Biochemist: The target is the uncharacterized protein AF_1724 from Archaeoglobus fulgidus, and the binder is a nanobody.

Target sequence: MEEKFRNCILGLAVGDALGMPVEGLSIENIRQLYGEVRDFLPSPYGDLNAGEWTDDTEQMVVLAESILETVYFDPENFAERLKRWFLETNSRRIGPSSTKAISNLMRGVHWTRAGVFSDTCGAAMRVAPIGLVYHFSLNLVERYAEISARVTHTGTAAIGGAVAVAVAIACNVLDFSDEEMLEEVLRRVEAYDNLLAEKIRYANEISDRDVEYAVEKLGNSISSLDVVPMAFYSYFAGKDFEESLIKAVNAGGDADSIAAICGAIKGAKGFAIPERWLEGLKDREFLEELATKLYELHMRIVKLT

Starting nanobody: QVQLQESGGGLVQAGGSLRLSCAASGYIDDSDAMGWYRQAPGKEREFVAAITRGGNTWYADSVKGRFTISRDNAKNTVYLQMNSLKPEDTAVYYCAAMYTEGATYTEYWGQGTQVTVSS

A model of the two together, with the target as the first chain:
């Protein structure tokens, strides 16, 4: 169980760092510039070195530290920590919906009203700690994922995307089969956004097709309607962690979010992360310690209930 | 356009105090937040303190309990009171103002003021 927590957190950061250099590129652009991305690269814009991650991993850490402090999910604490993080971070790869929601929070708007009506994937990309800590109750995972999304996003695909990712992680920690996990995800997601549920189902159905076909059918934009189904496609299409992450990164578009989510779900299943990626990952020891703290919190909560 | 001008820097002995001021050309009441950041030679710029329009204040762990951020909307000015200064506080201190208009996020930065803490 603890190894699944570690590989989920590290897998998210690895996916983020792998996708970071090709964010915004098409599959054709990636093919022409790199052939196939298989390892960390520096940013072409000079803002990040090879193995460094972005706001995806940073916001996941913010959520993790919030629940480590409060034990249960507290949206007020999470909102406070998001404001602090935004002011402290040197990263400027923060999405427009998250930026506007945090601006609302800084202006004194209560977290129940600060979220923007948007389907961008910022809520799904950070949700992993909820799926890990609360996996003993899929209903609680769903509820906390929904509330965590509403702090910044009120679009139905954004909320449904956060639920999908958190539930998939929880199911994988519980050793569900891929079929059992998908059934549980779809049943819950369809209550939020039917199109998202249909695209996640289709992602599984086309898992034997190549990445170019998947991007054509599912999309690779920053929308949860694209990112989340593409992450599930990459999860199903890869036989191991490495294959899934290479497929996710080479999808292009919002590649860092697709790969971060795929890495989280794949890591939560217990797939081993290639050591060459862990050796190159920024702040690996910090992320390992974070995962250990989340596991210890889970064990404490289960002991008390 | 918003222009920010820092003042109040200088040379001070360890254990001493300084008060930095940041005068703004636009109303700081319209910003999401005002902040102080610092950069020592050969290091990245780091967060020091911020005050939000909603009234929240935050401090870096390294300055918590020693520094206090405040603002005076009538004077269109943000302050940083720095007490119990240490040689490690030596840096150029920058004032920043953060605005969001619709979907557009904009940061305005001052030119900085040098703070030097001698042992």
């Amino acid at each position: 169980m603890e190894e699944k927590f570690r590989n989920c957190i590290l897998g998210l950061a690895v996916g983020d760092a792998l996708g970071m250099p090709v964010e915004g590129l098409s599959i054709e652009n990636i093919r022409q510039l790199y052939g196939e991305v298989r390892d960390f690269l520096p940013s072409p814009y000079g803002d990040l070195n090879a193995g460094e991650w972005t706001d995806d991993t940073e916001q996941m850490v913010v959520l993790a530290e919030s629940i480590l402090e409060t034990v249960y999910f507290d949206p007020e604490n999470f909102a406070e920590r998001l404001k602090r993080w935004f002011l402290e971070t040197n990263s400027r790869r923060i999405g427009p919906s998250s930026t506007k929601a945090i601006s609302n929070l800084m202006r004194g708007v209560h977290w129940t009203r600060a979220g923007v009506f948007s389907d961008t994937c910022g809520a799904a990309m950070r949700v992993a700690p909820i799926g890990l800590v609360y996996h003993f109750s899929l209903n609680l995972v769903e509820r906390y994922a929904e509330i965590s999304a509403r702090v910044t996003h009120t679009g139905t695909a954004a909320i449904g995307g956060a639920v999908a990712v958190a539930v998939a992680i929880a199911c994988n920690v519980l050793d569900f089969s891929d079929e059992e996990m998908l059934e549980e995800v779809l049943r819950r997601v369809e209550a939020y956004d039917n199109l998202l549920a249909e695209k996640i189902r289709y992602a599984n159905e086309i898992s034997d097709r190549d990445v170019e076909y998947a991007v054509e059918k599912l999309g690779n934009s920053i929308s949860s309607l694209d990112v989340v189904p593409m992450a599930f496609y990459s999860y199903f299409a890869g036989k191991d962690f490495e294959e899934s992450l290479i497929k996710a990164v080479n999808a292009g578009g919002d590649a860092d979010s697709i790969a971060a989510i795929c890495g989280a779900i794949k890591g939560a299943k217990g797939f081993a992360i290639p050591e060459r990626w862990l050796e190159g990952l920024k702040d690996r020891e910090f992320l390992e310690e974070l995962a250990t703290k989340l596991y210890e919190l889970h064990m404490r909560i289960v002991k008390l209930t | 356009q918003v222009q920010l001008q820092e003042s109040g820097g200088g040379l001070v002995q360890a254990g001493g105090s300084l008060r930095l001021s940041c005068a703004a050309s636009g109303y700081i009441d319209d910003s999401d937040a005002m902040g102080w950041y610092r950069q020592a030679p050969g290091k990245e710029r780091e967060f020091v303190a911020a005050i939000t329009r909603g009234g929240n204040t935050w401090y870096a762990d390294s300055v918590k309990g020693r520094f206090t951020i405040s603002r005076d909307n009538a004077k269109n000015t943000v302050y940083l009171q720095m007490n119990s200064l240490k040689p490690e506080d030596t840096a150029v201190y920058y004032c920043a103002a953060m605005y969001t208009e619709g979907a557009t996020y904009t940061e305005y930065w001052g030119q900085g003021t040098q703070v030097t803490v001698s042992s």

How does this design sit on the target?

Structural biologist: All structures and binding effects here are computed predictions, not experimental measurements. Numbering runs sequentially along each chain, without an antibody scheme.

The nanobody covers a mostly helical surface. Its F47, A50 and W58 gather around target L87, whose backbone accepts a hydrogen bond from binder Y37. The CDR2 backbone at R53 and G54 hydrogen-bonds to that of target M106, while D32 in CDR1 forms a salt bridge with target R107. From CDR3, Y105 rests against target F86 and T99, and E107 pairs with target R92.

Biochemist: What does A50F, in CDR2, do in the first round?

Structural biologist: It is predicted to weaken binding greatly. The alanine's methyl group sits against target L87, and with phenylalanine there the nanobody has no reliable placement. The ring probably needs more room than this spot offers. The starting design remains the current lead.

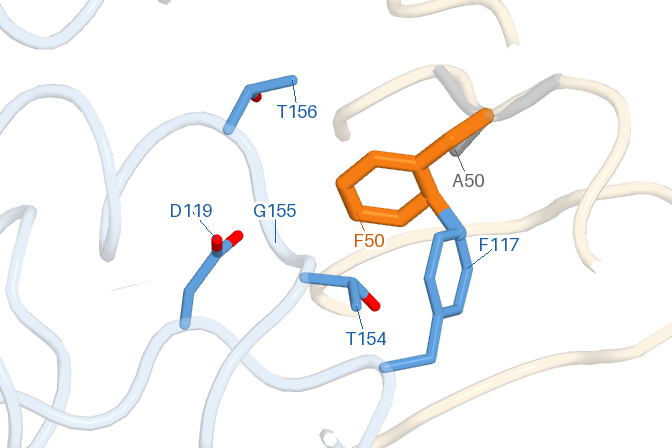
A50F near target F117 and T154, with the old binder laid onto the new pose, the old side chain gray, the new one orange and target residues blue. These views use one predicted model apiece and draw its polar contacts as dashes; the text goes by what most predictions agree on, which may be fewer bonds.

Biochemist: And W58F, also in CDR2?

Structural biologist: Predicted affinity is far lower, so it is dropped. Tryptophan lies across target K83, R84 and L87, whereas the phenylalanine variant finds no convincing arrangement. A smaller ring with no polar group may offer this partly charged patch too little.

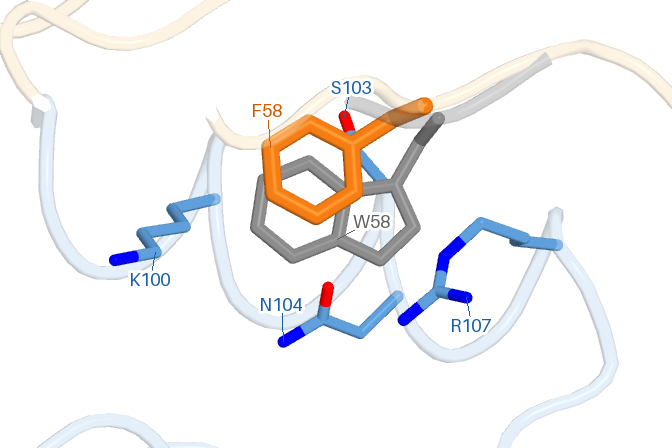
W58F near target K100, S103 and R107, with the old binder laid onto the new pose.

Biochemist: What about A50D?

Structural biologist: That replacement is predicted to be very harmful, and alanine stays. No dependable complex emerges. Aspartate would bring a charge against the hydrophobic target L87, where shedding its water is likely to be costly.

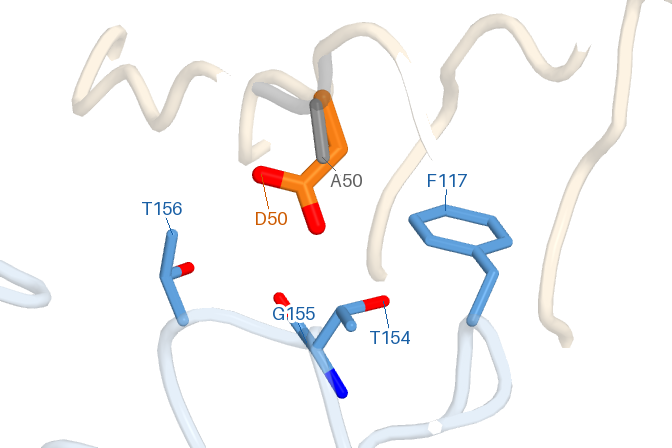
A50D near target F117, T154 and T156, with the old binder overlaid on the new pose.

Biochemist: How does W58Y fare?

Structural biologist: It is predicted to strengthen binding greatly and gives a new current lead. Tyrosine keeps the contacts with target K83, R84 and L87 and adds hydrogen bonds to target E80 and K83. Since phenylalanine lacks only the hydroxyl, that group probably makes the difference, more than compensating for a ring smaller than tryptophan's.

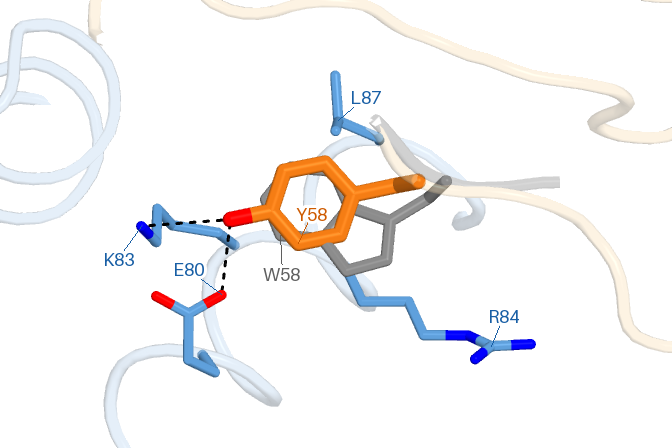
W58Y with target E80, K83, R84 and L87.

Biochemist: What happens with Y105A in CDR3?

Structural biologist: Predicted affinity falls far below that of the current lead. The tyrosine covers target F86 and T99, and with only a methyl group left, the nanobody cannot be placed with confidence. This suggests the ring is an anchor.

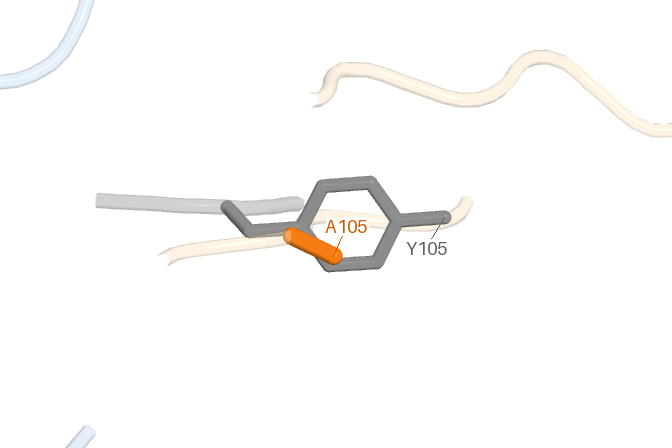
Y105A, with the old binder laid onto the new pose.

Biochemist: And Y105L?

Structural biologist: It is predicted to be probably harmful, so tyrosine is retained. The nanobody docks differently, with leucine meeting target Y72, F136 and L140 instead of F86 and T99. Hydrophobic character alone may not substitute for a long, flat aromatic side chain.

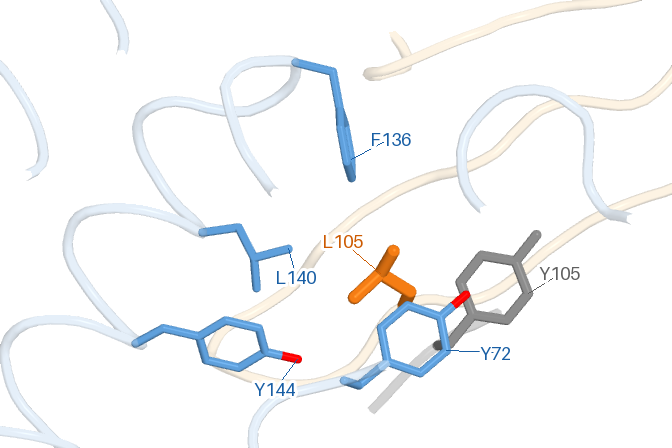
Y105L near target Y72, F136 and L140, with the old binder overlaid on the new pose.

Biochemist: What does N56D do in CDR2?

Structural biologist: Predicted affinity is higher, and N56D joins W58Y in the current lead. The asparagine hydrogen-bonds to target K83 in the starting design, but after W58Y it only grazes target E80 and K83. Aspartate, nearly the same size, forms a salt bridge with that lysine. It also lies near the negative target E80, but the attraction apparently outweighs the repulsion.

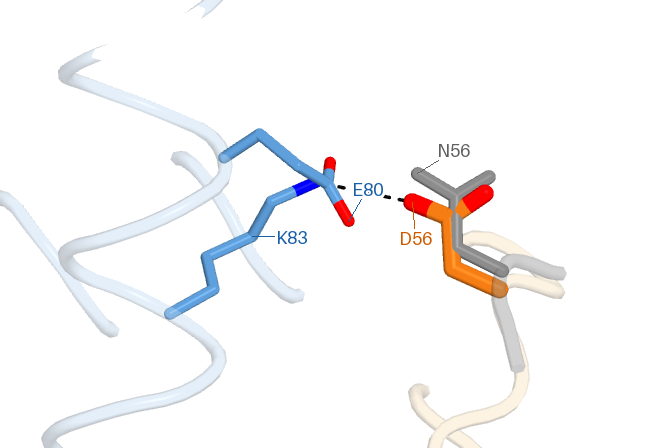
N56D with target E80 and K83.

Biochemist: How about A103H in CDR3?

Structural biologist: It is predicted to be harmless, with no real gain, and is not carried forward. Alanine scarcely reaches target P96, while histidine settles against it. The added contact may only repay the cost of partly burying a polar ring.

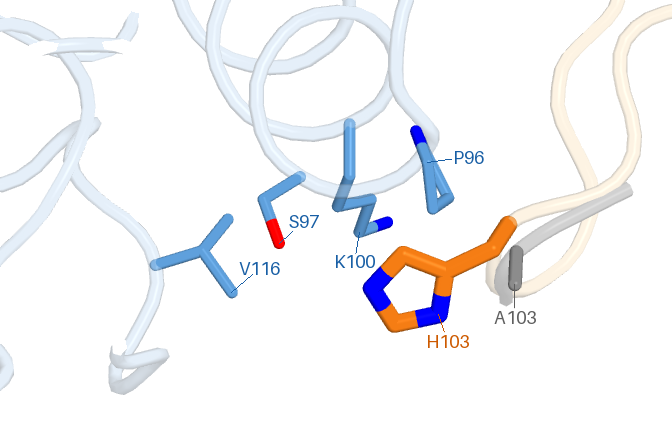
A103H with target P96, S97 and K100.

Biochemist: What comes of the round with T52Y+A103I?

Structural biologist: The pair is predicted to weaken binding and is set aside. Binder T52 touches target M106 and hydrogen-bonds to its backbone. Tyrosine spreads over target K83, L87 and M106 but loses that bond, and the backbone bonds from binder R53 and G54 to the same methionine disappear too. Isoleucine, like alanine, hardly meets target P96.

Binder Y58 and T100 gain hydrogen bonds to target E88 and S103 respectively, and binder D56 is no longer close to target E80, yet these changes do not compensate. The bulky tyrosine may pry CDR2 away, though neither replacement is tested alone.

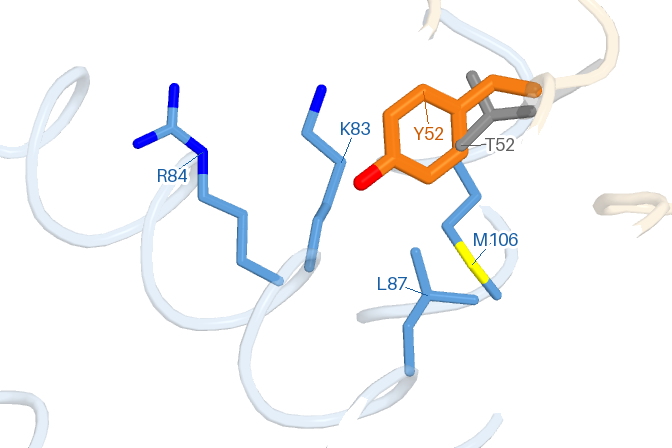
T52Y with target K83, R84, L87 and M106.

Biochemist: And R53S+A103M?

Structural biologist: Together they are predicted to be helpful, and both enter the current lead. Binder R53 lies against target R107, putting positive charges side by side. Serine removes that pairing, though it gives up the backbone bond to target M106 and makes only glancing contact. Methionine reaches beyond alanine to lie along target P96 and K100. Less repulsion and better packing are both plausible causes, and this round cannot separate them.

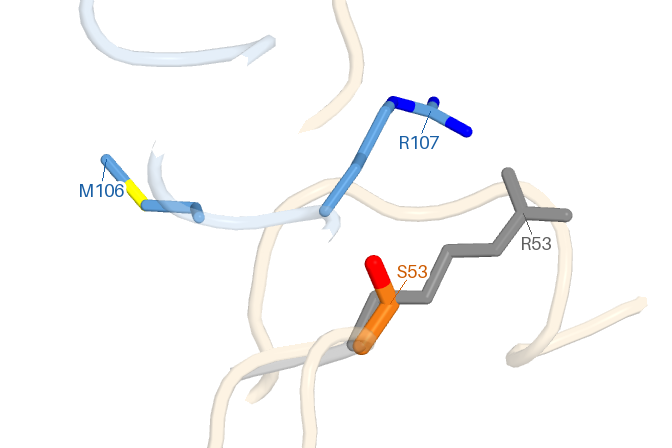
R53S with target M106 and R107.

Biochemist: What is the result of D32R+S53V?

Structural biologist: Predicted affinity is far lower, leaving the current lead unchanged. Binder D32 hydrogen-bonds to target S103, touches M106 and pairs with R107, whereas the new variant has no trustworthy placement. Arginine could repel target R107, or the branched valine could disturb CDR2 where serine is unobtrusive. Either or both may be responsible.

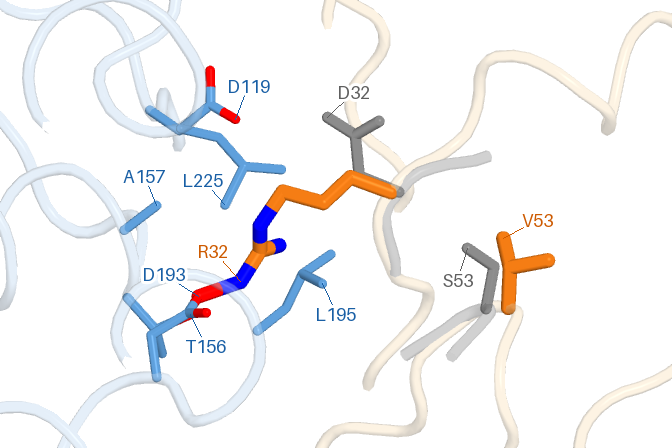
D32R+S53V near target D119, T156 and D193, with the old binder laid onto the new pose.

Biochemist: How does A33V+T100E compare?

Structural biologist: It is predicted to be harmful and is not kept. Valine in CDR1 makes fuller contact than alanine with target L87 and M106. Glutamate in CDR3 keeps threonine's contacts with target K100 and S103 and adds a salt bridge to the lysine, while binder Y105 now reaches target S103.

However, binder D32 trades its packing against target S103 and M106 for packing against R107, and binder D30 loses its backbone hydrogen bond to that arginine. A shift in CDR1 may cost more than the new contacts provide, but neither replacement can be singled out.

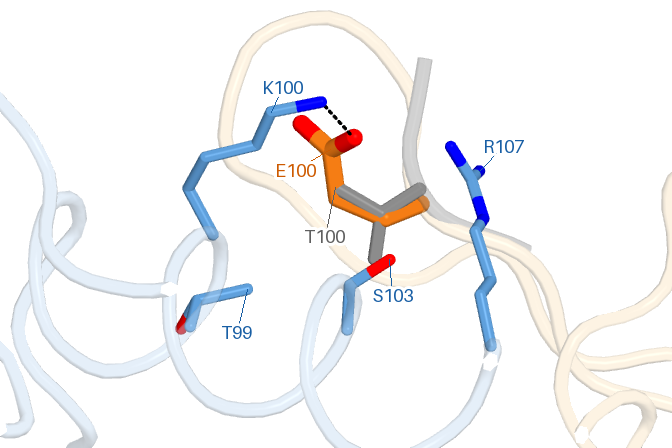
T100E with target T99, K100, S103 and R107.

Biochemist: What about D32I?

Structural biologist: Predicted affinity is about unchanged, and the current lead keeps aspartate. Isoleucine gives up the hydrogen bond to target S103 and the salt bridge to R107, but nestles against both residues and M106. Target R107 also loses its hydrogen bond with binder D30 and gains one with binder T100. The salt bridge therefore seems replaceable by other contacts.

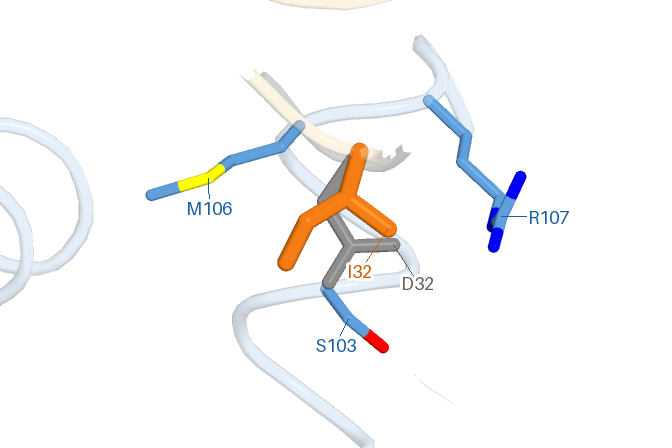
D32I with target S103, M106 and R107.

Biochemist: And A50T+S53R?

Structural biologist: This combination is predicted to weaken binding sharply and is rejected. No reliable complex remains to show new contacts. Threonine puts a branched, polar group where alanine meets target L87, and arginine restores a positive charge near target R107. Earlier leads dock with binder R53, so the threonine is the likelier cause, though it is not isolated here.

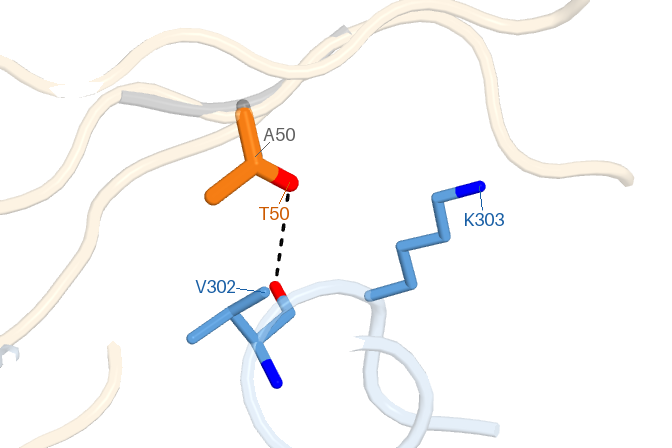
A50T near target V302 and K303, with the old binder overlaid on the new pose.

Biochemist: Which design is best overall?

Structural biologist: The one carrying R53S+N56D+W58Y+A103M, whose predicted affinity is far higher than the starting design's and whose interface is modelled with confidence.

Final nanobody: QVQLQESGGGLVQAGGSLRLSCAASGYIDDSDAMGWYRQAPGKEREFVAAITSGGDTYYADSVKGRFTISRDNAKNTVYLQMNSLKPEDTAVYYCAAMYTEGMTYTEYWGQGTQVTVSS

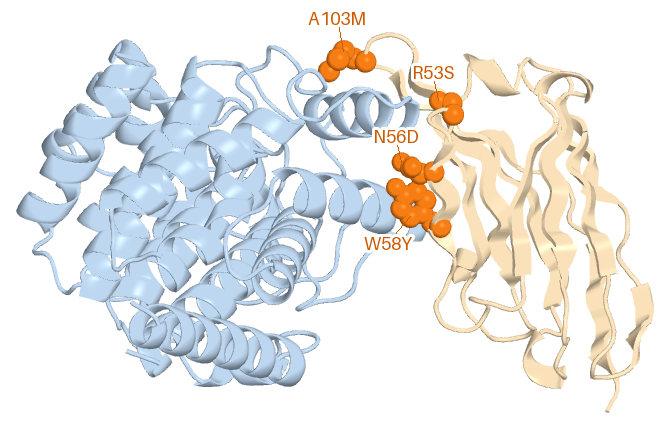
The whole final complex, with the target pale blue, the binder pale orange and side chains that differ from the start as orange spheres.

Biochemist: What does this target want from a binder?

Structural biologist: The predictions favor a close fit around target L87, with a small alanine at binder position 50 and tyrosine at 58, whose hydroxyl reaches target E80 and K83. Aspartate at binder 56 complements that lysine, and tyrosine at binder 105 covers target F86 and T99. Binder T52 and G54 hold the backbone of target M106. Serine at binder 53 and methionine at 103 are favored as a pair, while binder 32 accepts either aspartate or isoleucine.

They disfavor bulk or charge at binder 50, phenylalanine at 58 and loss of the ring at 105. Less certainly, since the evidence comes from paired replacements, they argue against a large residue at binder 52 and positive charge facing target R107. An added contact, even a salt bridge, has to be weighed against what is lost elsewhere in the interface.